Side-chain changes in a minibinder against an importin N-terminal domain-containing protein

The target is an importin N-terminal domain-containing protein from Bilateria, and the sequence used may represent just one domain. Its binding site lies toward the C-terminal end of this sequence, where helices and adjoining loops present a mixture of hydrophobic and polar side chains.

Target sequence: MPVGGYFENMSWFPDEDGIRQTLDLLHNSQSTDTNVQRVVHEKLNELNNVPDFNKYLAFILTNAGSESDSTRSLSGLILKNNLKSHFKRCPPELISYIKDGCLRCISDSSPMIRSIVGILITTIVTSDGIQNWPELLCNF

Starting binder, 83 residues: SRAIDLLYVRANIVRKLPKWRIILKAILKHLERLQKDKSIKDKIIRRKIKKLAKIIRDFLYGGVSEITKKEIDELIELIKSLQ

Predicted structure:
């Protein structure tokens, strides 16, 4: 039996501390305390160009089912903005990770999550071209 | 050919499902962006982009029940030709 026949091909897996720190930032960005919001938004702006941060955002959107739809949607919106602003600077492995997550969540039970995933798919397709994402057309 | 016809009908039903609406909307947005891309000078290619965008738009929003196999093949060929 080929080794790859029974395993998902995942290139990156999050560190638990990284997830917790990202969630803390997302939760605090929704704080009613204006000083907390300002500090967190400054930190998020610093991190938005860091490729591993974008992988944590993608993980929270696509894998953190225990999190609220609002937190997952916020994660996806920040990720979408980063992709639109910095697509050329995104490593291919980040784009591949996001593509895989989008395909898993395109049928998410939440309309809010499906909507964000659709925005990400459109962003990638219009930026990279549908020809560079044949898996999207599988079973078409 | 009866089995092929049934698979084809099933494929168009699947394309109306929410998953495929998302994918077709992304393709449509890509084609609409290409309609505005002035670097594409070939009149035949521009006509195909306009035609295929209309076909997808009508399927998604215009009450049309089918994208034909020929139209799907044309779409795939167009996408490949734009690399």
């Amino acid at each position: 039996m080929p080794v790859g026949g029974y395993f998902e091909n995942m290139s990156w897996f999050p560190d638990e501390d990284g997830i917790r720190q990202t969630l803390d930032l997302l939760h605090n960005s929704q704080s009613t305390d204006t000083n907390v919001q300002r500090v967190v938004h400054e930190k998020l702006n610093e991190l938005n160009n860091v490729p591993d941060f974008n992988k944590y955002l993608a993980f929270i959107l696509t894998n953190a089912g225990s999190e609220s739809d609002s937190t997952r949607s916020l994660s996806g919106l920040i990720l979408k903005n980063n992709l639109k602003s910095h697509f050329k600077r995104c490593p291919p492995e980040l784009i591949s990770y996001i593509k895989d997550g989008c395909l898993r969540c395109i049928s998410d039970s939440s309309p809010m999550i499906r909507s964000i995933v659709g925005i990400l798919i459109t962003t990638i397709v219009t930026s990279d071209g549908i020809q560079n994402w044949p898996e999207l057309l599988c079973n078409f | 050919s009866r089995a092929i016809d049934l698979l084809y009908v099933r494929a168009n039903i699947v394309r109306k499902l929410p998953k495929w609406r998302i994918i077709l909307k992304a393709i449509l947005k890509h084609l609409e962006r290409l309609q505005k891309d002035k670097s594409i000078k070939d009149k035949i290619i521009r006509r195909k982009i306009k035609k295929l965008a209309k076909i997808i738009r009508d399927f998604l929003y215009g009450g049309v029940s089918e994208i034909t196999k020929k139209e799907i093949d044309e779409l795939i060929e167009l996408i490949k030709s734009l690399q």

The binder's first helix initially supplies most of the interface, running from target Ile106 past Ile121, Thr122 and Val125 to Ile130, while its third helix reaches target Ile130 and Gln131. All structures and shifts in binding described here come from computation, and none has been checked by experiment. Each mutant is compared with the baseline, the best design up to that point, and every change is made in the binder.

1. Pro18Glu, in the first helix, is predicted to stabilize the complex. Proline has no lasting contact with the target, whereas glutamate lies against target Arg114 and forms a salt bridge with it. Binder His30 also gains a hydrogen bond to the target's Ile130 backbone, and binder Ile79 reaches target Leu137. Charge pairing is the likely benefit, perhaps aided by removing a proline from a helix. This mutant becomes the baseline.

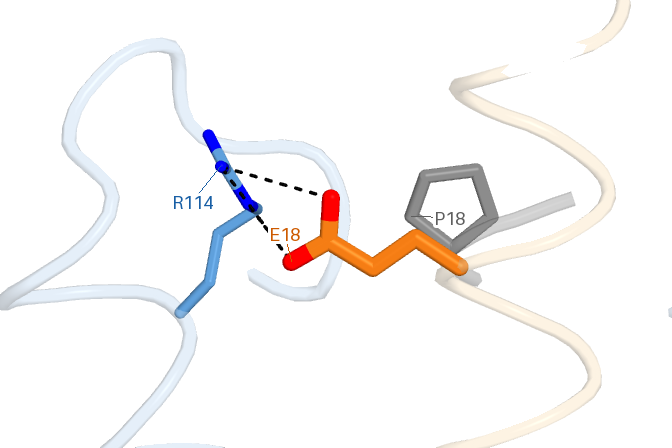
Pro18Glu beside target Arg114, with the old side chain gray, the new one orange and target residues blue. Throughout, dashed lines are the polar contacts of just the one model drawn; some don't hold up in repeat predictions, and the text doesn't count them.

2. Ile27Ala underperforms in silico and is dropped. Isoleucine in the first helix rests on target Ile130 and Phe140, but alanine only grazes Ile130. Binder Ile72 gains contact with Phe140, which apparently cannot make up for the lost hydrophobic bulk.

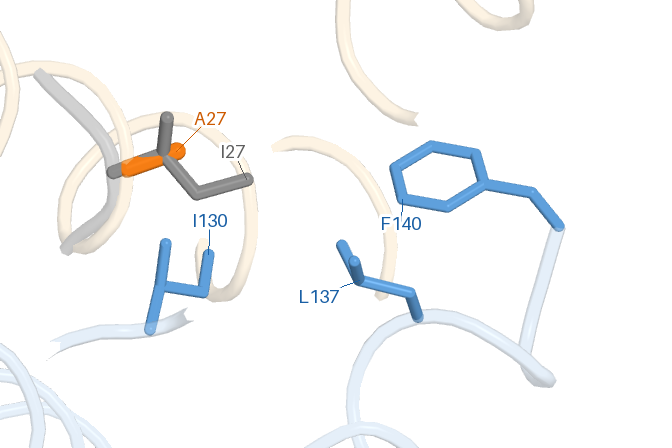
Ile27Ala with target Ile130, Leu137 and Phe140.

3. For Ala3Gly, the predicted effect is negative, and alanine stays. Neither residue engages the target, although binder His30 loses its hydrogen bond to target Ile130. Glycine may loosen the start of the first helix, an inference the contacts cannot confirm.

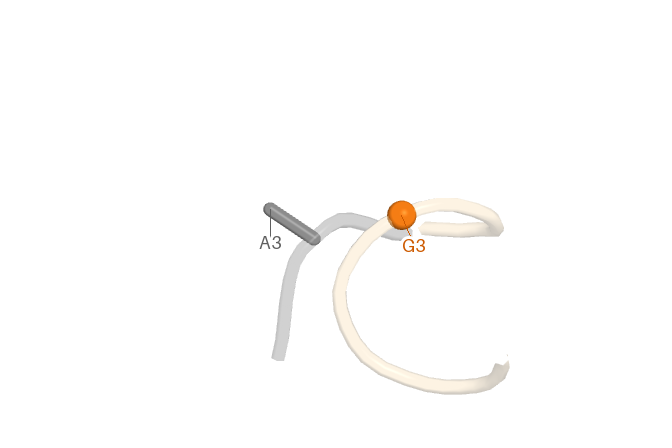
Ala3Gly, with no target residue near enough to draw.

4. Ile22Val with Leu24Ile is predicted to destabilize the complex greatly, and both are discarded. In the first helix, the smaller valine still meets target Ile106, but Ile24 scarcely reaches the target Phe140 on which leucine rested. Binder Ile79 also loses target Leu137. Exact hydrophobic shape seems to matter, though neither change can be singled out.

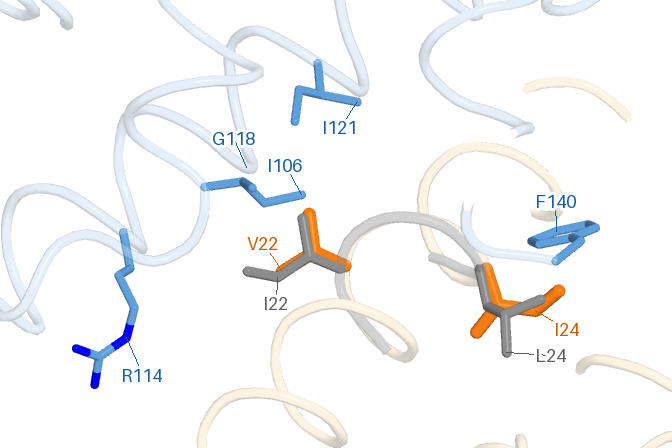
Ile22Val and Leu24Ile with target Ile106, Arg114, Gly118, Ile121 and Phe140.

5. Gln83Met, at the binder's C-terminus, is predicted to be harmful and is not kept. Glutamine both touches target Gln131 and hydrogen-bonds to its backbone, while methionine only touches it. Losing the polar interaction plausibly outweighs a new contact between binder Ile72 and target Phe140.

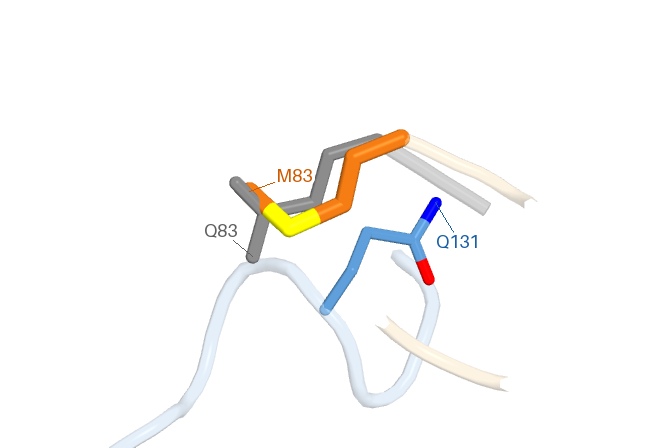
Gln83Met beside target Gln131.

6. Trp20Leu with Arg33Lys is predicted to be harmless but brings no clear gain, so the baseline stands. Both lie in the first helix. Leucine meets target Phe140 as tryptophan does, and lysine preserves the hydrogen bond to the target's Thr126 backbone while giving up arginine's packing there. The smaller residues appear adequate for these roles.

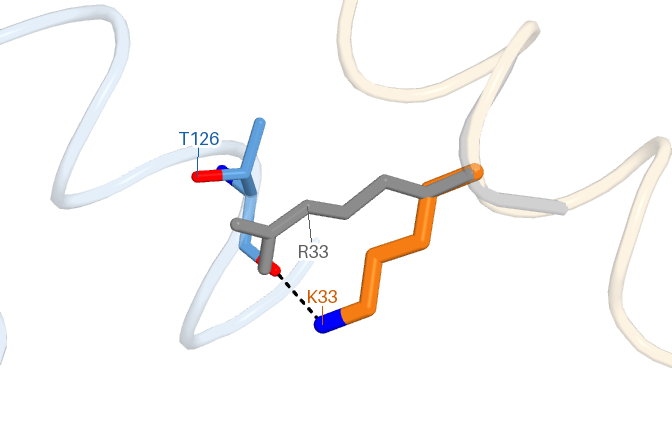
Arg33Lys beside target Thr126.

7. Ala26Arg with His30Phe underperforms severely in silico and is rejected. In the baseline's first helix, Ala26 nestles against target Ile121, Thr122 and Val125, while His30 lies along Val125, Thr126, Gly129 and Ile130 and hydrogen-bonds to the Ile130 backbone. The mutant cannot be placed reliably on the target, so its contacts are unknown. Arginine probably crowds a snug site, and a phenyl ring cannot make histidine's bond, but their effects are inseparable here.

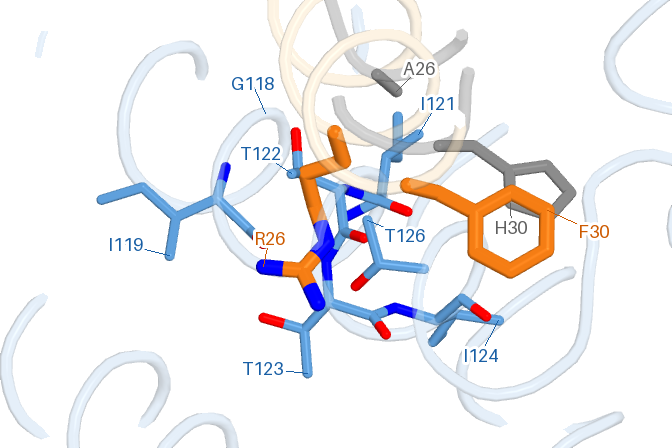
His30Phe and Ala26Arg laid onto the earlier design's pose, with target Gly118, Ile119, Ile121, Thr122, Thr123, Ile124 and Thr126.

8. Leu82Asn, in the third helix, has a negative predicted effect, and leucine is retained. Leucine leans on target Gln131, whereas asparagine finds no stable partner. Binder His30 also loses target Gly129 and its bond to Ile130, suggesting that leucine helps seat this end of the interface.

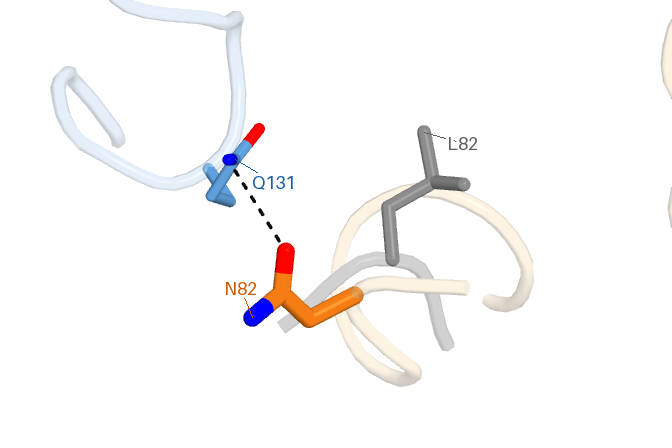
Leu82Asn near target Gln131.

9. Lys29Ile with Ile79Leu is predicted to destabilize the complex, and neither is adopted. Position 29, in the first helix, keeps target Thr122 and exchanges Thr126 for Val125. In the third helix, Ile79 covers target Ile130, Gln131 and Leu137, but leucine only brushes Leu137. The first helix seems to shift: binder Ile23 loses target Leu136, Ala26 loses Ile121 and Thr122, Ile22 gains Gly118, and Arg15 presses against the like-charged Arg114. Either change could be responsible.

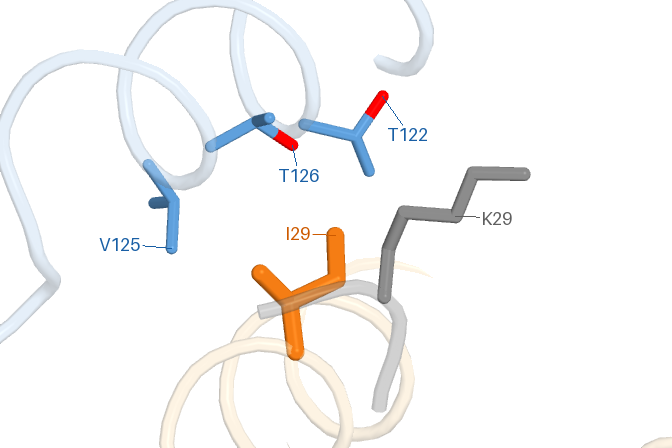
Lys29Ile with target Thr122, Val125 and Thr126.

10. Glu18Tyr with Trp20Ile is predicted to be very harmful and is set aside. Tyrosine still lies against target Arg114 but cannot form the salt bridge, and isoleucine still meets target Phe140. The missing charge pair is a plausible cause, consistent with mutant 1, although isoleucine may also fit poorly.

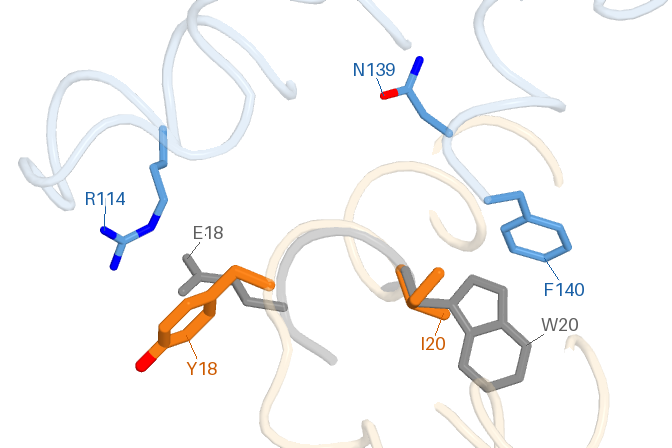
Glu18Tyr and Trp20Ile with target Arg114, Asn139 and Phe140.

11. Leu52Gln with Glu71Gln outperforms the baseline in silico and replaces it. These positions, in the second and third helices respectively, have no persistent target contact before or after. Elsewhere, binder Lys19 gains a hydrogen bond to the target's Asn139 backbone and Ile72 meets Phe140, while His30 loses Gly129 and its Ile130 bond, and Ile79 loses Gln131. The benefit is presumably indirect, and these contacts do not clearly explain it.

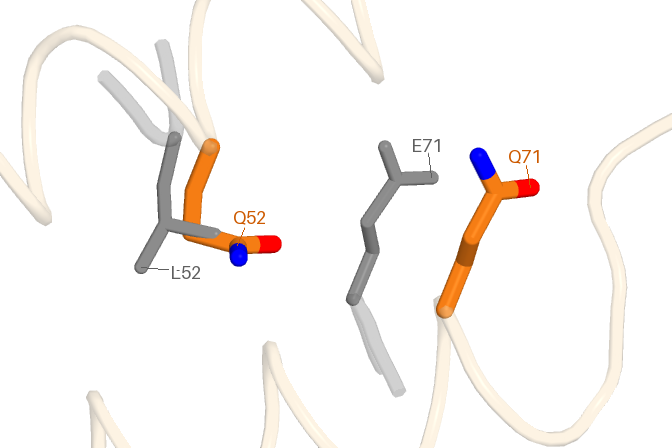
Leu52Gln and Glu71Gln, with no target residue near enough to draw.

12. For Trp20Asn with Leu24Ile, the predicted effect is negative, leaving the baseline unchanged. Both new residues still touch target Phe140, but binder Ile27 loses that ring and Lys19 no longer rests on target Asn139. Binder His30 and Ile79 recover the contacts lost in mutant 11, to no avail. Polar asparagine may suit Phe140 poorly, though Leu24Ile, shared with mutant 4, is also suspect.

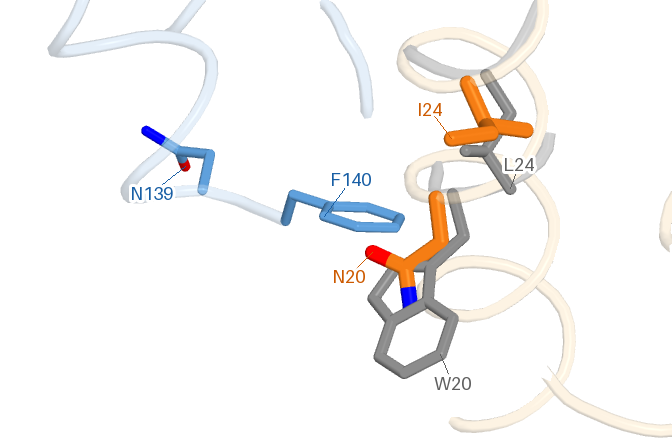
Trp20Asn and Leu24Ile with target Asn139 and Phe140.

13. Lys25Arg is predicted to be neutral and is not carried forward. Neither side chain at this first-helix position holds a contact with the target, and the positive charge is conserved, which probably explains the indifference.

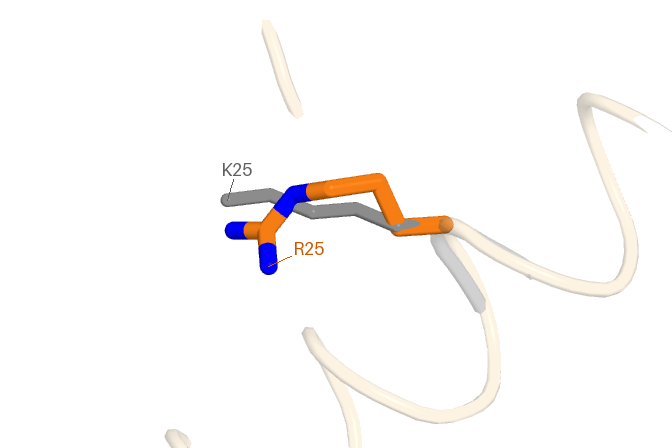
Lys25Arg, with no target residue near enough to draw.

14. Trp20Leu with Lys29Ala performs about as well as the baseline in silico and does not replace it. Leucine again meets target Phe140, while alanine largely withdraws from target Thr122 and Thr126, where lysine rested. Binder His30 gains target Gly129 and a hydrogen bond to the Val125 backbone, and Ile76 reaches Phe140, but Lys19 parts from Asn139. These gains and losses may cancel.

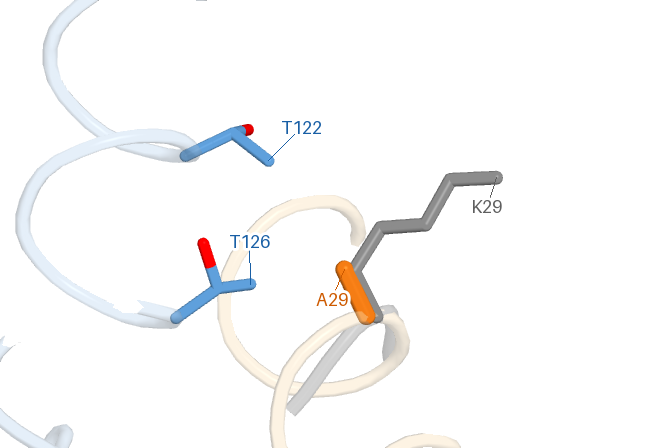
Lys29Ala with target Thr122 and Thr126.

15. Arg15Ala with Lys19Asp is predicted to destabilize the complex strongly and is discarded. In the baseline's first helix, Arg15 only skims target Ser107, whereas Lys19 lies on target Ile106 and Asn139 and bonds to the Asn139 backbone. No dependable bound arrangement emerges for the mutant. Short, acidic aspartate is unlikely to replace lysine's reach or hydrogen donation, but the loss of arginine may contribute too.

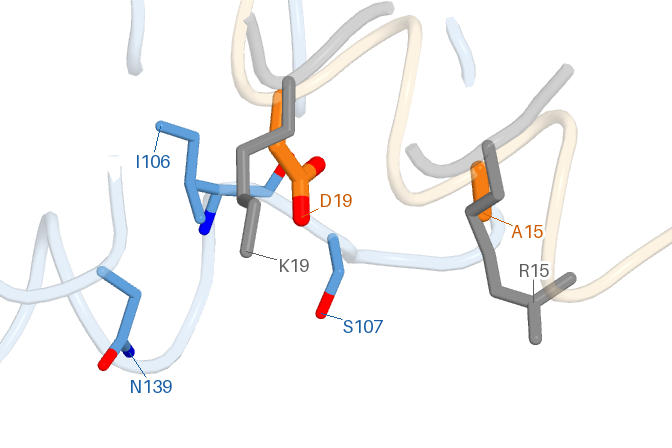
Lys19Asp and Arg15Ala with target Ile106, Ser107 and Asn139.

16. Lys29Ala with Arg33Lys is predicted to be helpful and becomes the baseline. Alanine makes only glancing contact with target Thr122 and Thr126, and lysine maintains arginine's bond to the Thr126 backbone. Binder His30 regains target Gly129 and its Ile130 hydrogen bond, although Arg15 approaches the like-charged Arg114. Smaller neighbors may let His30 settle against the target. Each change was neutral overall when paired with Trp20Leu, so neither earns the credit alone.

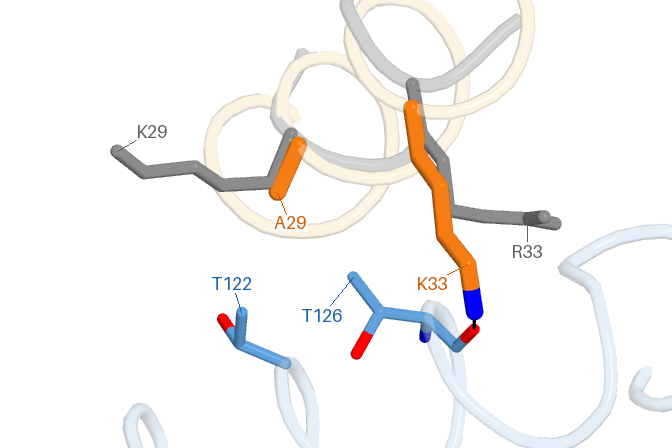
Lys29Ala and Arg33Lys with target Thr122 and Thr126.

The best design overall is mutant 16, which carries Pro18Glu, Lys29Ala, Arg33Lys, Leu52Gln and Glu71Gln. It far outperforms the starting binder in silico, and its interface is modelled with confidence.

Final binder: SRAIDLLYVRANIVRKLEKWRIILKAILAHLEKLQKDKSIKDKIIRRKIKKQAKIIRDFLYGGVSEITKKQIDELIELIKSLQ

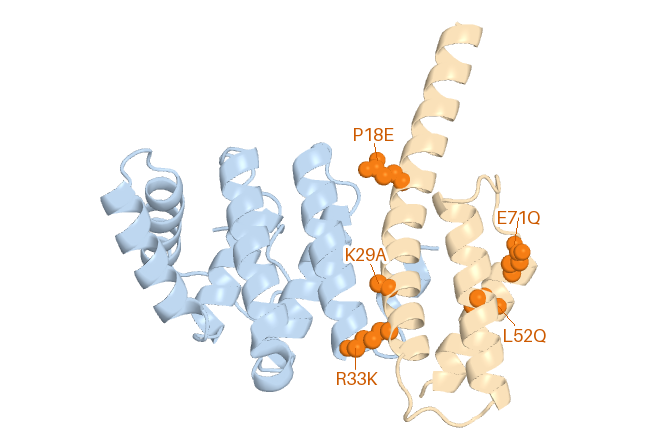
The final complex, with the target pale blue, the binder pale orange and side chains that differ from the start as orange spheres.

For this target, the predictions favor a closely fitted hydrophobic first helix with polar anchors along it. Binder Ile22 and Ile23 cover target Ile106, Leu24 and Ile27 meet Phe140, and small Ala26 fits against Ile121, Thr122 and Val125. Position 20 appears to accept tryptophan or leucine. The favored polar residues are glutamate at 18 opposite target Arg114, lysine at 19 beside Ile106 and Asn139, histidine at 30 near the Ile130 backbone, and a hydrogen-bond donor at 33 for the Thr126 backbone, with lysine there best paired with alanine at 29. Binder Ile79 and Leu82 support the interface around target Gln131, and glutamine is preferred to methionine at 83.

The predictions argue against shrinking Ile27, placing asparagine at 82 or putting glycine at 3. With less certainty, because these changes came in pairs, they also discourage bulk at 26, phenylalanine at 30, losing the charge at 18, reversing it at 19, and seemingly conservative aliphatic swaps at 22, 24 and 79.